# A helical minibinder against a DUF1064 protein

The surface this binder covers joins the edge of a target helix to neighbouring strands and the end of the chain. The target is a DUF1064 domain-containing protein from Candidatus Uhrbacteria, possibly represented here by a single domain.

Target sequence: MAQAIEIDQPGDEVDWSGIKLVSTPVGKRPDLSFNEVSYASLGELRVAQLLTKQRIPFVPDVRTSWQPLGGDREFVYVPDFIFVGKAYFWIGDGSLEPIHGLELKQRCSDGQYPKIGLKKITDLLRYRGIRIRLVDEMAARKMAYLPLYSIQ

Starting binder, 88 residues: NEFEELDKEIEELKEKVKNGELEKLQVIKRFGELHEKFLEIAEEKGLDPDEKLDDFLEKLHEVRDLYEKLKKEYKKNGGDPKYAAFKD

This is the structural model for those sequences.
């Protein structure tokens, strides 16, 4: 039993229906460019550089959406990074977390993320099974590596 | 030195992959463990991890590329028992 059996599978039935894995960049800074893609912050630029260096395929700014049961509106969320395939986030206690993308947010002074940004991440997981991991913007600017791995 | 010992661990991982001893999630777990060791060594030596990161990542990428190659061979050859670890 040498498999990583304590890793929960990312939602076994991820629902990508109607989601195109193409970038829809909005509000980007031309001075923060890498591989002909512009990013909105220094942290996003650094993450894009690290993902490329670590050979983890990604698409920035993928438009995702869902419609709650009984609702008459489609809700939209554009995660900063969506991975092509599965990736596994290394948690420092020896555990792996399967994830499908990253979102950069700046932590408040109390160390917690602003509550307003979390609902869309929670909803995307709830309605689509798509798991987005938060990364602190200020930490991302200083990262030497991402604890993130992908084997296709 | 400690980086040489780390390199030996990476080569041992590569050999286990070559011999079909590890499944995908076991390989990924070893990548995480080796990355933690890399950072510990860099911290102990007072080095900026970026100075050695490219060499370290290239060695891990070689292991990943080997795994993916063997997985393709397993699928192409209809499940040779030697490669059963790659059926995932």
């Amino acid at each position: 039993m040498a498999q990583a059996i304590e890793i929960d599978q990312p939602g076994d039935e991820v629902d990508w229906s109607g989601i195109k894995l193409v970038s829809t960049p909005v509000g980007k800074r031309p001075d923060l460019s890498f591989n002909e893609v512009s990013y909105a912050s220094l942290g996003e630029l650094r993450v894009a550089q690290l993902l490329t260096k670590q050979r983890i395929p990604f698409v920035p700014d993928v438009r995702t959406s869902w419609q709650p049961l009984g609702g008459d509106r489609e809700f939209v969320y554009v995660p900063d990074f969506i991975f092509v395939g599965k990736a596994y986030f290394w948690i420092g206690d020896g555990s792996l977390e399967p994830i499908h993308g990253l979102e950069l947010k700046q932590r408040c002074s109390d160390g917690q993320y602003p509550k307003i940004g979390l609902k869309k991440i929670t909803d995307l997981l709830r309605y689509r099974g798509i798991r987005i991991r938060l990364v602190d913007e200020m930490a991302a600017r200083k990262m030497a590596y991402l604890p993130l791995y992908s084997i296709q | 030195n400690e980086f040489e010992e780390l390199d030996k661990e990476i080569e041992e991982l590569k050999e286990k992959v070559k011999n079909g001893e590890l499944e995908k999630l076991q390989v990924i777990k070893r990548f995480g463990e080796l990355h933690e060791k890399f950072l510990e060594i860099a911290e102990e030596k007072g080095l900026d991890p970026d100075e050695k990161l490219d060499d370290f990542l290239e060695k891990l990428h070689e292991v990943r590329d080997l795994y993916e190659k063997l997985k393709k061979e397993y699928k192409k050859n209809g499940g040779d028992p030697k490669y059963a670890a790659f059926k995932d």

At the outset, the binder's second helix lies along target L96, Y145, Y149 and I151. Its third helix faces target K53, Q54 and R55 and reaches the terminal Q152. All structures and binding effects here are computational predictions, not experimental measurements. Each design is made from, and compared with, the current lead, which is initially the starting binder.

## F31→M and E36→D

Within the binder, F31→M and E36→D together decrease the predicted affinity for the target. In the current lead, F31 of the second helix rests against target Y149, while E36 has no stable partner. The variant cannot be placed reliably, so its contacts are unknown. Trading an aromatic ring for a flexible chain may loosen the fit against the tyrosine, but the two mutations cannot be separated. Neither is kept.

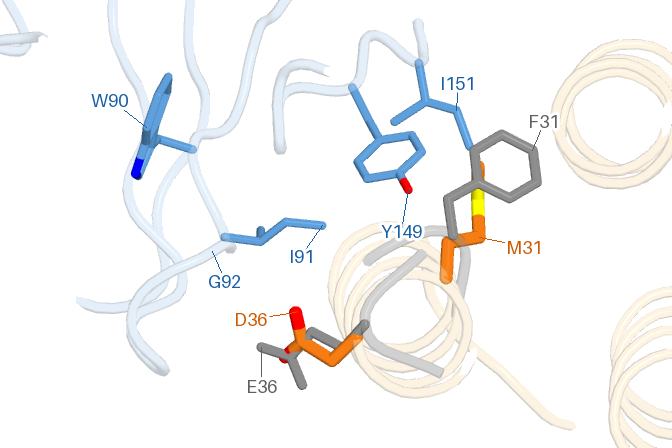
F31→M and E36→D near target W90, Y149 and I151, with old side chains in gray, new ones in orange and target residues in blue. These views use one predicted model apiece and draw its polar contacts as dashes; the description keeps to bonds found in a majority of the models.

## G32→W

For G32→W, the prediction is essentially no change from the current lead. The glycine, in the second helix, only grazes target Y149. Tryptophan reaches target I91, lying against it and hydrogen-bonding to its backbone. Meanwhile, binder D50 loses its salt bridge to target R46, and binder L57 leaves target K53 and Q54. The gains and losses plausibly cancel, and glycine stays.

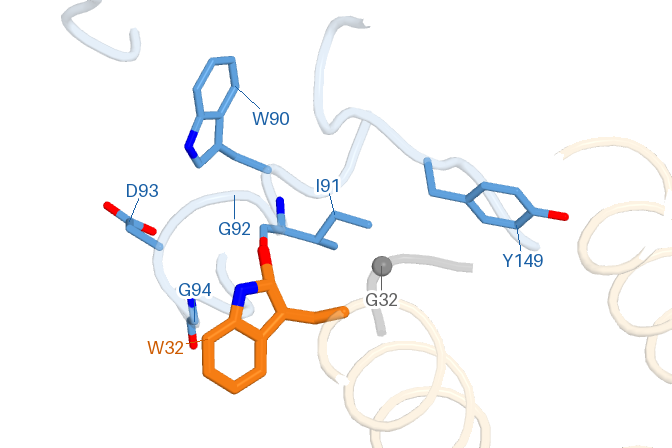
G32→W beside target W90, I91 and Y149.

## E36→A and R64→Q

E36→A with R64→Q is expected to leave the complex about as stable as before. Binder position 36 makes no lasting contact with either side chain. On the third helix, R64 touches target I151 and R55, bringing two positive charges close together. Glutamine removes that pairing, keeps I151 and hydrogen-bonds to the backbone of target S150, although binder L57 loses touch with target Q54. A neutral polar residue seems acceptable at 64, but the pair is not adopted.

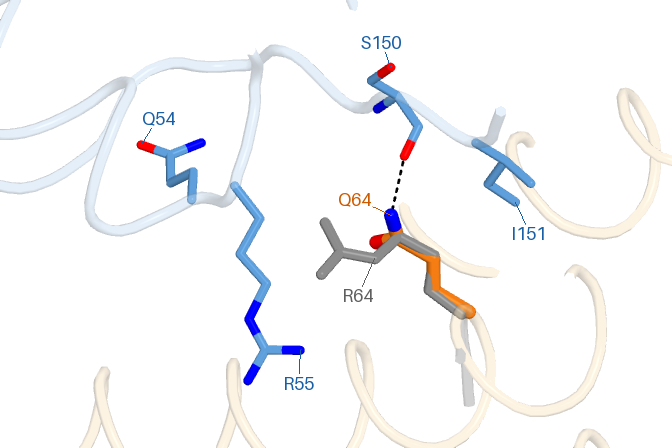
R64→Q among target Q54, R55, S150 and I151.

## E4→P and K18→R

Given E4→P and K18→R, the design is expected to surpass the current lead in binding the target. Both positions lie in the first helix, and neither engages the target before or after. The salt bridge from binder D50 to target R46 disappears, so the contacts do not explain the gain. Proline is often tolerated in a helix's first turn, and an indirect effect on the fold is possible. Both mutations are carried forward.

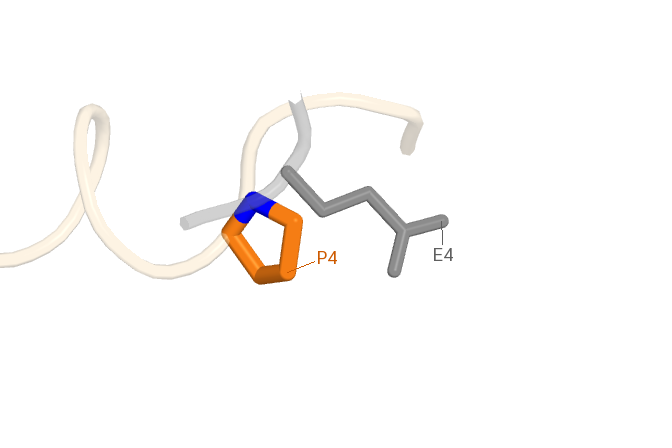
E4→P, with no target residue near enough to be drawn.

## E68→Q

Following E68→Q, the binder is predicted to bind about as strongly as before. Glutamate and glutamine at this third-helix position both touch target I151 and Q152 and hydrogen-bond to the Q152 backbone. The two are similar in length, which suggests that reach and hydrogen bonding matter more here than charge. The current lead retains E68.

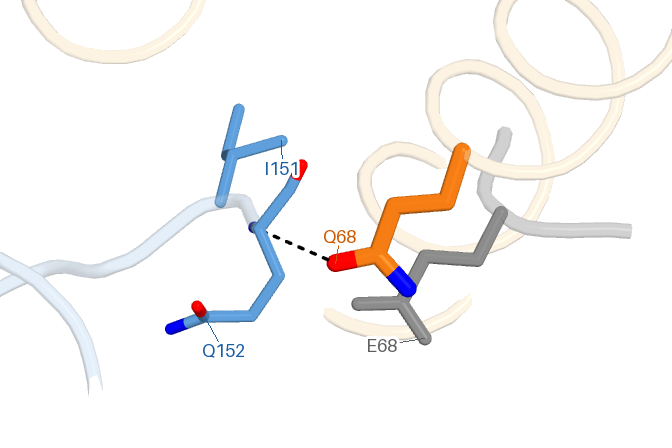
E68→Q next to target I151 and Q152.

## E33→G

The E33→G mutation lowers the binder's computed affinity. In the current lead, the second helix meets target W90 through K29, E33 and E36. Glycine leaves only a glancing contact at 33, and both the K29 contact and the E36 hydrogen bond disappear. Removing the side chain probably withdraws support from the indole ring, and glycine may also loosen the helix. E33 stays.

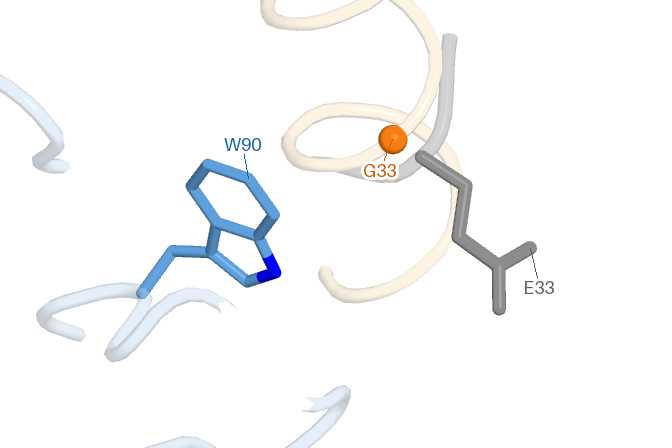
E33→G beside target W90.

## D65→E

D65→E is a predicted improvement on the current lead. Either acid forms a salt bridge from the third helix to target R55, and glutamate's extra methylene may let the charges meet with less strain. That explanation is tentative, because hydrogen bonds are also lost: those from binder H61 to target R55 and the Q54 backbone, and from binder R64 to the R55 backbone. E65 is carried forward.

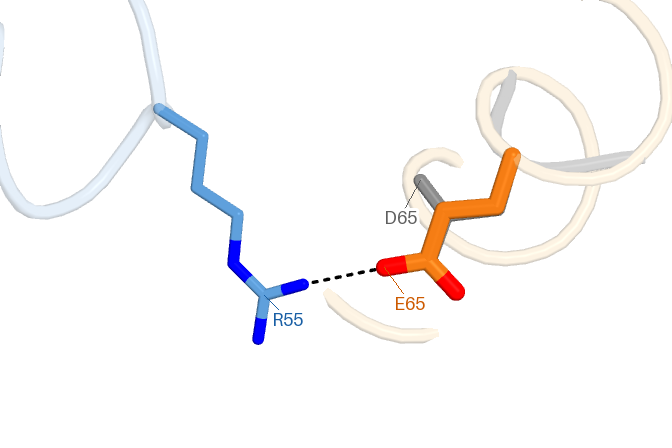
D65→E facing target R55.

## G32→P and H61→F

G32→P with H61→F is expected to strengthen the complex. Where glycine merely brushes target W90 and Y149, proline sits against both, an arrangement that suits its nonpolar ring. On the third helix, phenylalanine gives up the histidine's hydrogen bond to the backbone of target K53 but still covers target Q54 and R55.

Nearby, binder I28 gains target S150, and binder R64 recovers its bond to the R55 backbone. Binder K29 and E33 leave target W90, and binder F31 leaves target I151. Neither mutation can be credited alone, and both enter the current lead.

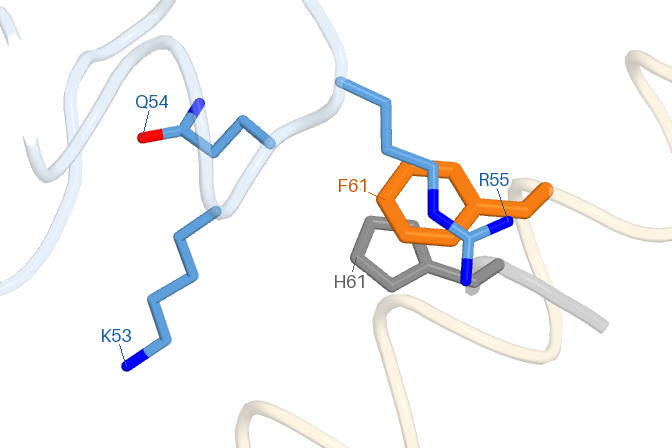
H61→F alongside target K53, Q54 and R55.

## R64→L and E68→H

With R64→L and E68→H, the design is expected to fall far short of the current lead. Binder R64 hydrogen-bonds to target S150 and the R55 backbone while touching I151, and binder E68 bonds to the target Q152 backbone. The variant has no dependable binding arrangement. Leucine cannot form side-chain hydrogen bonds and histidine has a different shape, whereas glutamine, tolerated earlier at each position, remains flexible and polar. Either mutation could be responsible, and both are dropped.

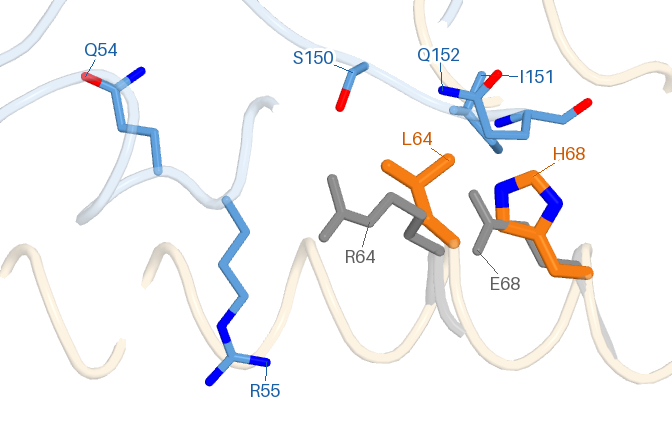
R64→L and E68→H, overlaid on the earlier design's pose, near target R55, S150, I151 and Q152.

## L39→Y and E68→D

After L39→Y and E68→D, modelled binding is much weaker. Tyrosine on the second helix keeps the leucine's contact with target Y145. Aspartate, however, loses the glutamate's hold on target Q152 and only skims I151. The binder also moves: its L25 and I28 leave target Y88 and its V27 leaves target I151, while new contacts form with target L96 and I91. Aspartate may be too short, though tyrosine's bulk could also drive the movement. Neither is retained.

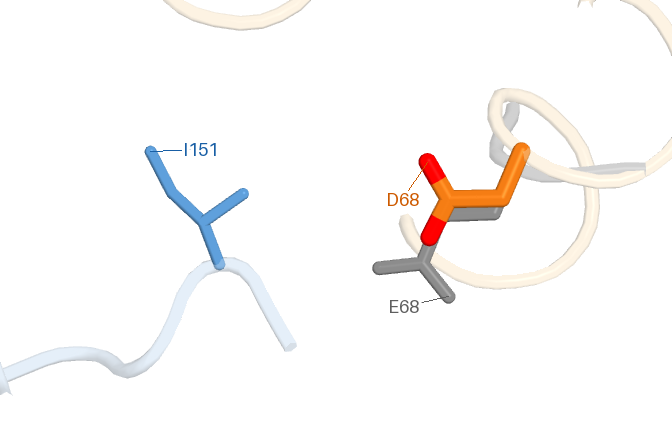
E68→D near target I151, with the old binder overlaid on the new pose.

## L25→H

Within the binder, L25→H sharply decreases the predicted affinity. Leucine on the second helix lies against target Y88, whereas histidine finds no lasting partner. The binder settles differently, with I28 exchanging target Y88 and S150 for F89, and P32 losing target W90. A nonpolar side chain at 25 appears to hold the helix in place on these aromatic residues, and L25 remains.

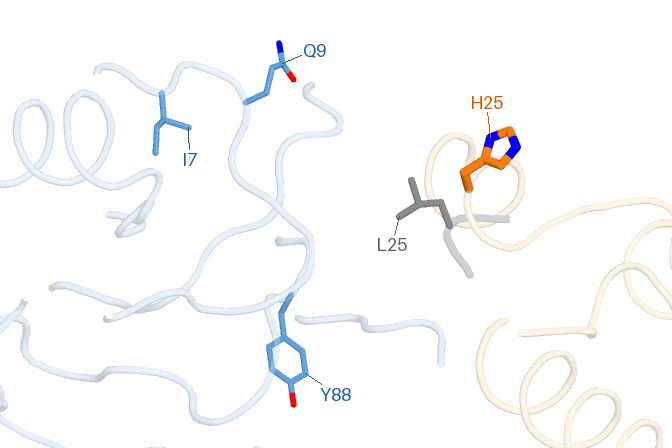
L25→H near target I7, Q9 and Y88.

## K24→L and I28→F

The prediction for K24→L with I28→F is a large regression from the current lead. Binder K24 touches target I151 and lies near the similarly charged target K86. Binder I28, one turn further along the second helix, nestles among target Y88, L96, Y149, S150 and I151. No trustworthy pose emerges for the variant. Although leucine would remove a possible repulsion, phenylalanine may be too large for so enclosed a site. Their effects are not separated, and both are discarded.

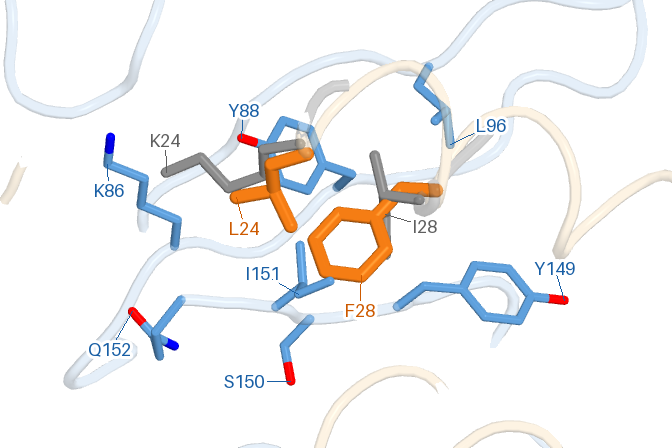
K24→L and I28→F, superposed on the earlier design's pose, among target K86, Y88, L96, Y149 and I151.

## P32→G and E65→D

P32→G and E65→D, both returns to starting residues, are expected to weaken the complex greatly. Proline's contact with target W90 and Y149 gives way to a faint touch on I91 and Y149. Aspartate now fails to keep the salt bridge to target R55. Binder L25 gains target L96, but I28, E36 and D54 of the binder lose target S150, W90 and K53, respectively. Since F61 is still present, it seems insufficient to sustain the earlier gains. P32 and E65 stay.

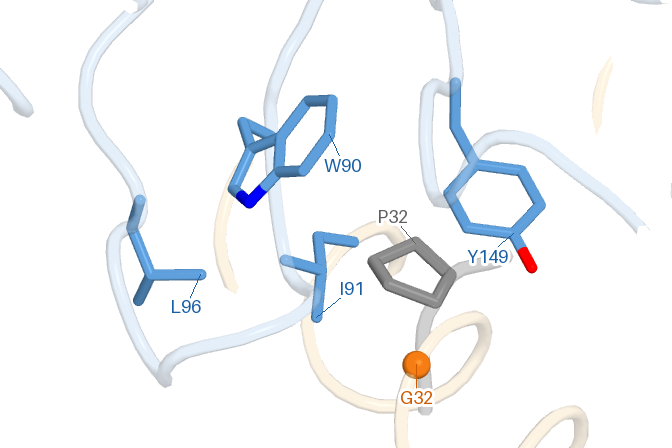
P32→G beside target W90, I91, L96 and Y149.

## E36→W and L57→D

Given E36→W and L57→D, predicted binding falls well below that of the current lead. Binder E36 lies against target W90 and hydrogen-bonds to it, while tryptophan makes no persistent contact. On the third helix, L57 rests against target K53, which aspartate hardly reaches. An opposite charge is apparently no guarantee of pairing with a lysine, whose long hydrocarbon stem can suit leucine. Either loss may contribute, and neither mutation is kept.

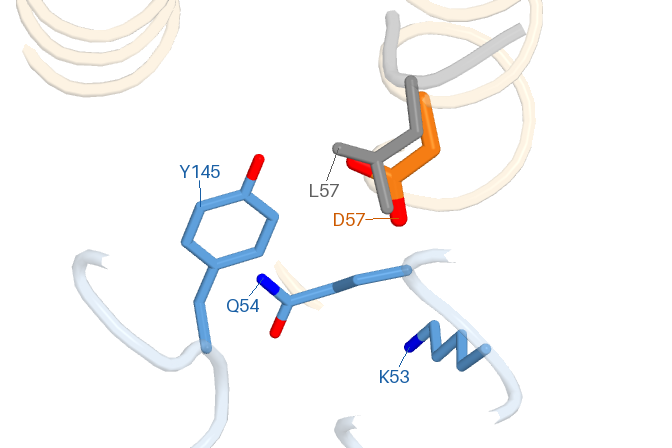
L57→D near target K53, Q54 and Y145.

## I28→T and P32→Y

Following I28→T and P32→Y, the binder is predicted to bind far more weakly. The mutations replace the isoleucine enclosed by target Y88, L96, Y149, S150 and I151, and the proline against target W90 and Y149. The variant's placement is too uncertain to assign contacts. Threonine puts a smaller, polar group into a largely nonpolar site. Tyrosine may also disturb the fit, although tryptophan was tolerated at 32 in the starting binder, so bulk alone is a doubtful explanation. The current lead stands.

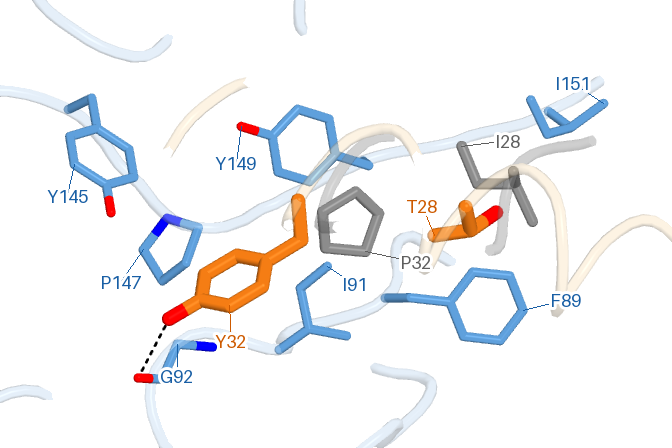
I28→T and P32→Y near target F89, I91, Y149 and I151.

## E36→L

E36→L causes a large drop in computed affinity. Leucine still touches target W90 but cannot accept a hydrogen bond from the indole NH as glutamate can, which points to that bond as the important feature. Alanine was tolerated here earlier, alongside R64→Q, but position 36 did not then engage the target. E36 is retained.

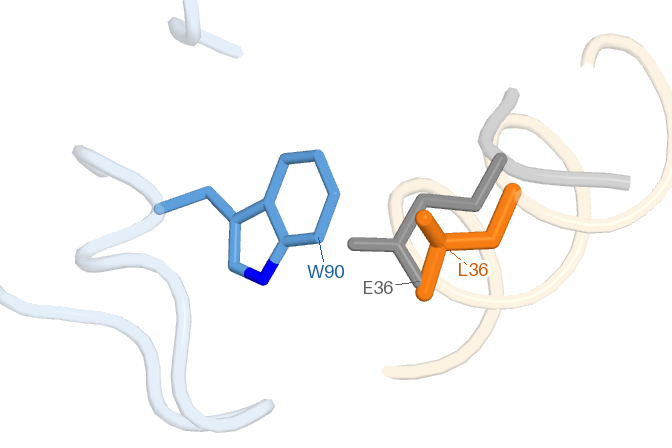
E36→L against target W90.

## F31→R

F31→R is expected to destabilize the complex severely. Binder F31 lies against target Y149, and with arginine no credible pose is found. Arginine can pair with aromatic rings, but here its charge and flexibility probably suit the site poorly. Together with the earlier design containing methionine, this suggests a preference for the phenyl ring, and F31 stays.

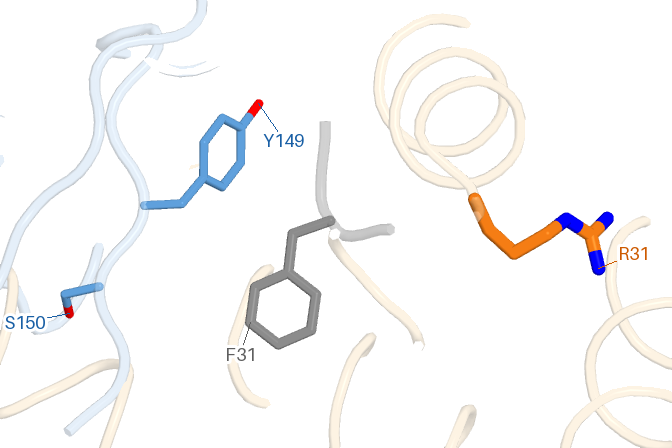
F31→R, laid onto the earlier design's pose, beside target Y149 and S150.

## The resulting binder

The best design overall carries E4→P, K18→R, G32→P, H61→F and D65→E. It is predicted to bind far better than the starting binder, and its interface is modelled with confidence.

Final sequence: NEFPELDKEIEELKEKVRNGELEKLQVIKRFPELHEKFLEIAEEKGLDPDEKLDDFLEKLFEVRELYEKLKKEYKKNGGDPKYAAFKD

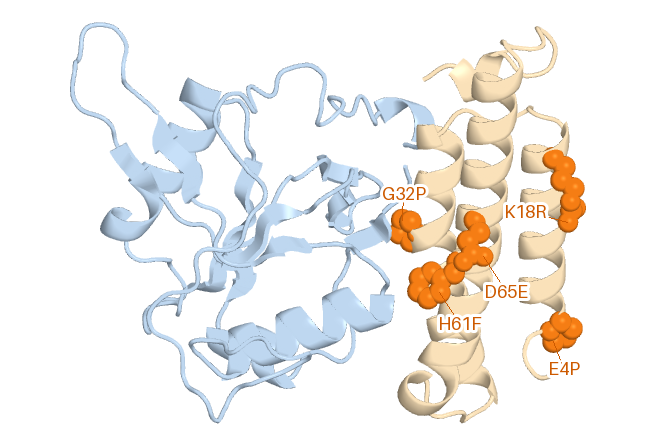
The whole final complex, with the target in pale blue, the binder in pale orange and side chains that differ from the start as orange spheres.

## What this target wants

On the binder's second helix, the predictions favor a closely fitted nonpolar face: L25 against target Y88, I28 among target L96, Y149 and I151, F31 against target Y149, and P32 against target W90 and Y149. Binder E36 adds a hydrogen bond to W90 that a leucine contact does not replace. Binder H35 and L39 extend the face to target Y145.

On the third helix, they favor acids that reach the target's basic residues, with binder D54 meeting K53 and binder E58 and E65 meeting R55. Binder L57 and F61 cover the target's K53 to R55 stretch. Positions 64 and 68 appear to need long, polar side chains for the target's chain end, though not necessarily charged ones.

The predictions argue against histidine at 25, arginine at 31, glycine at 33 and leucine at 36. Less certainly, because these mutations came in pairs, they discourage resizing I28, shortening E68 and placing an acid at 57. Throughout, fit and reach appear to count for more than added bulk.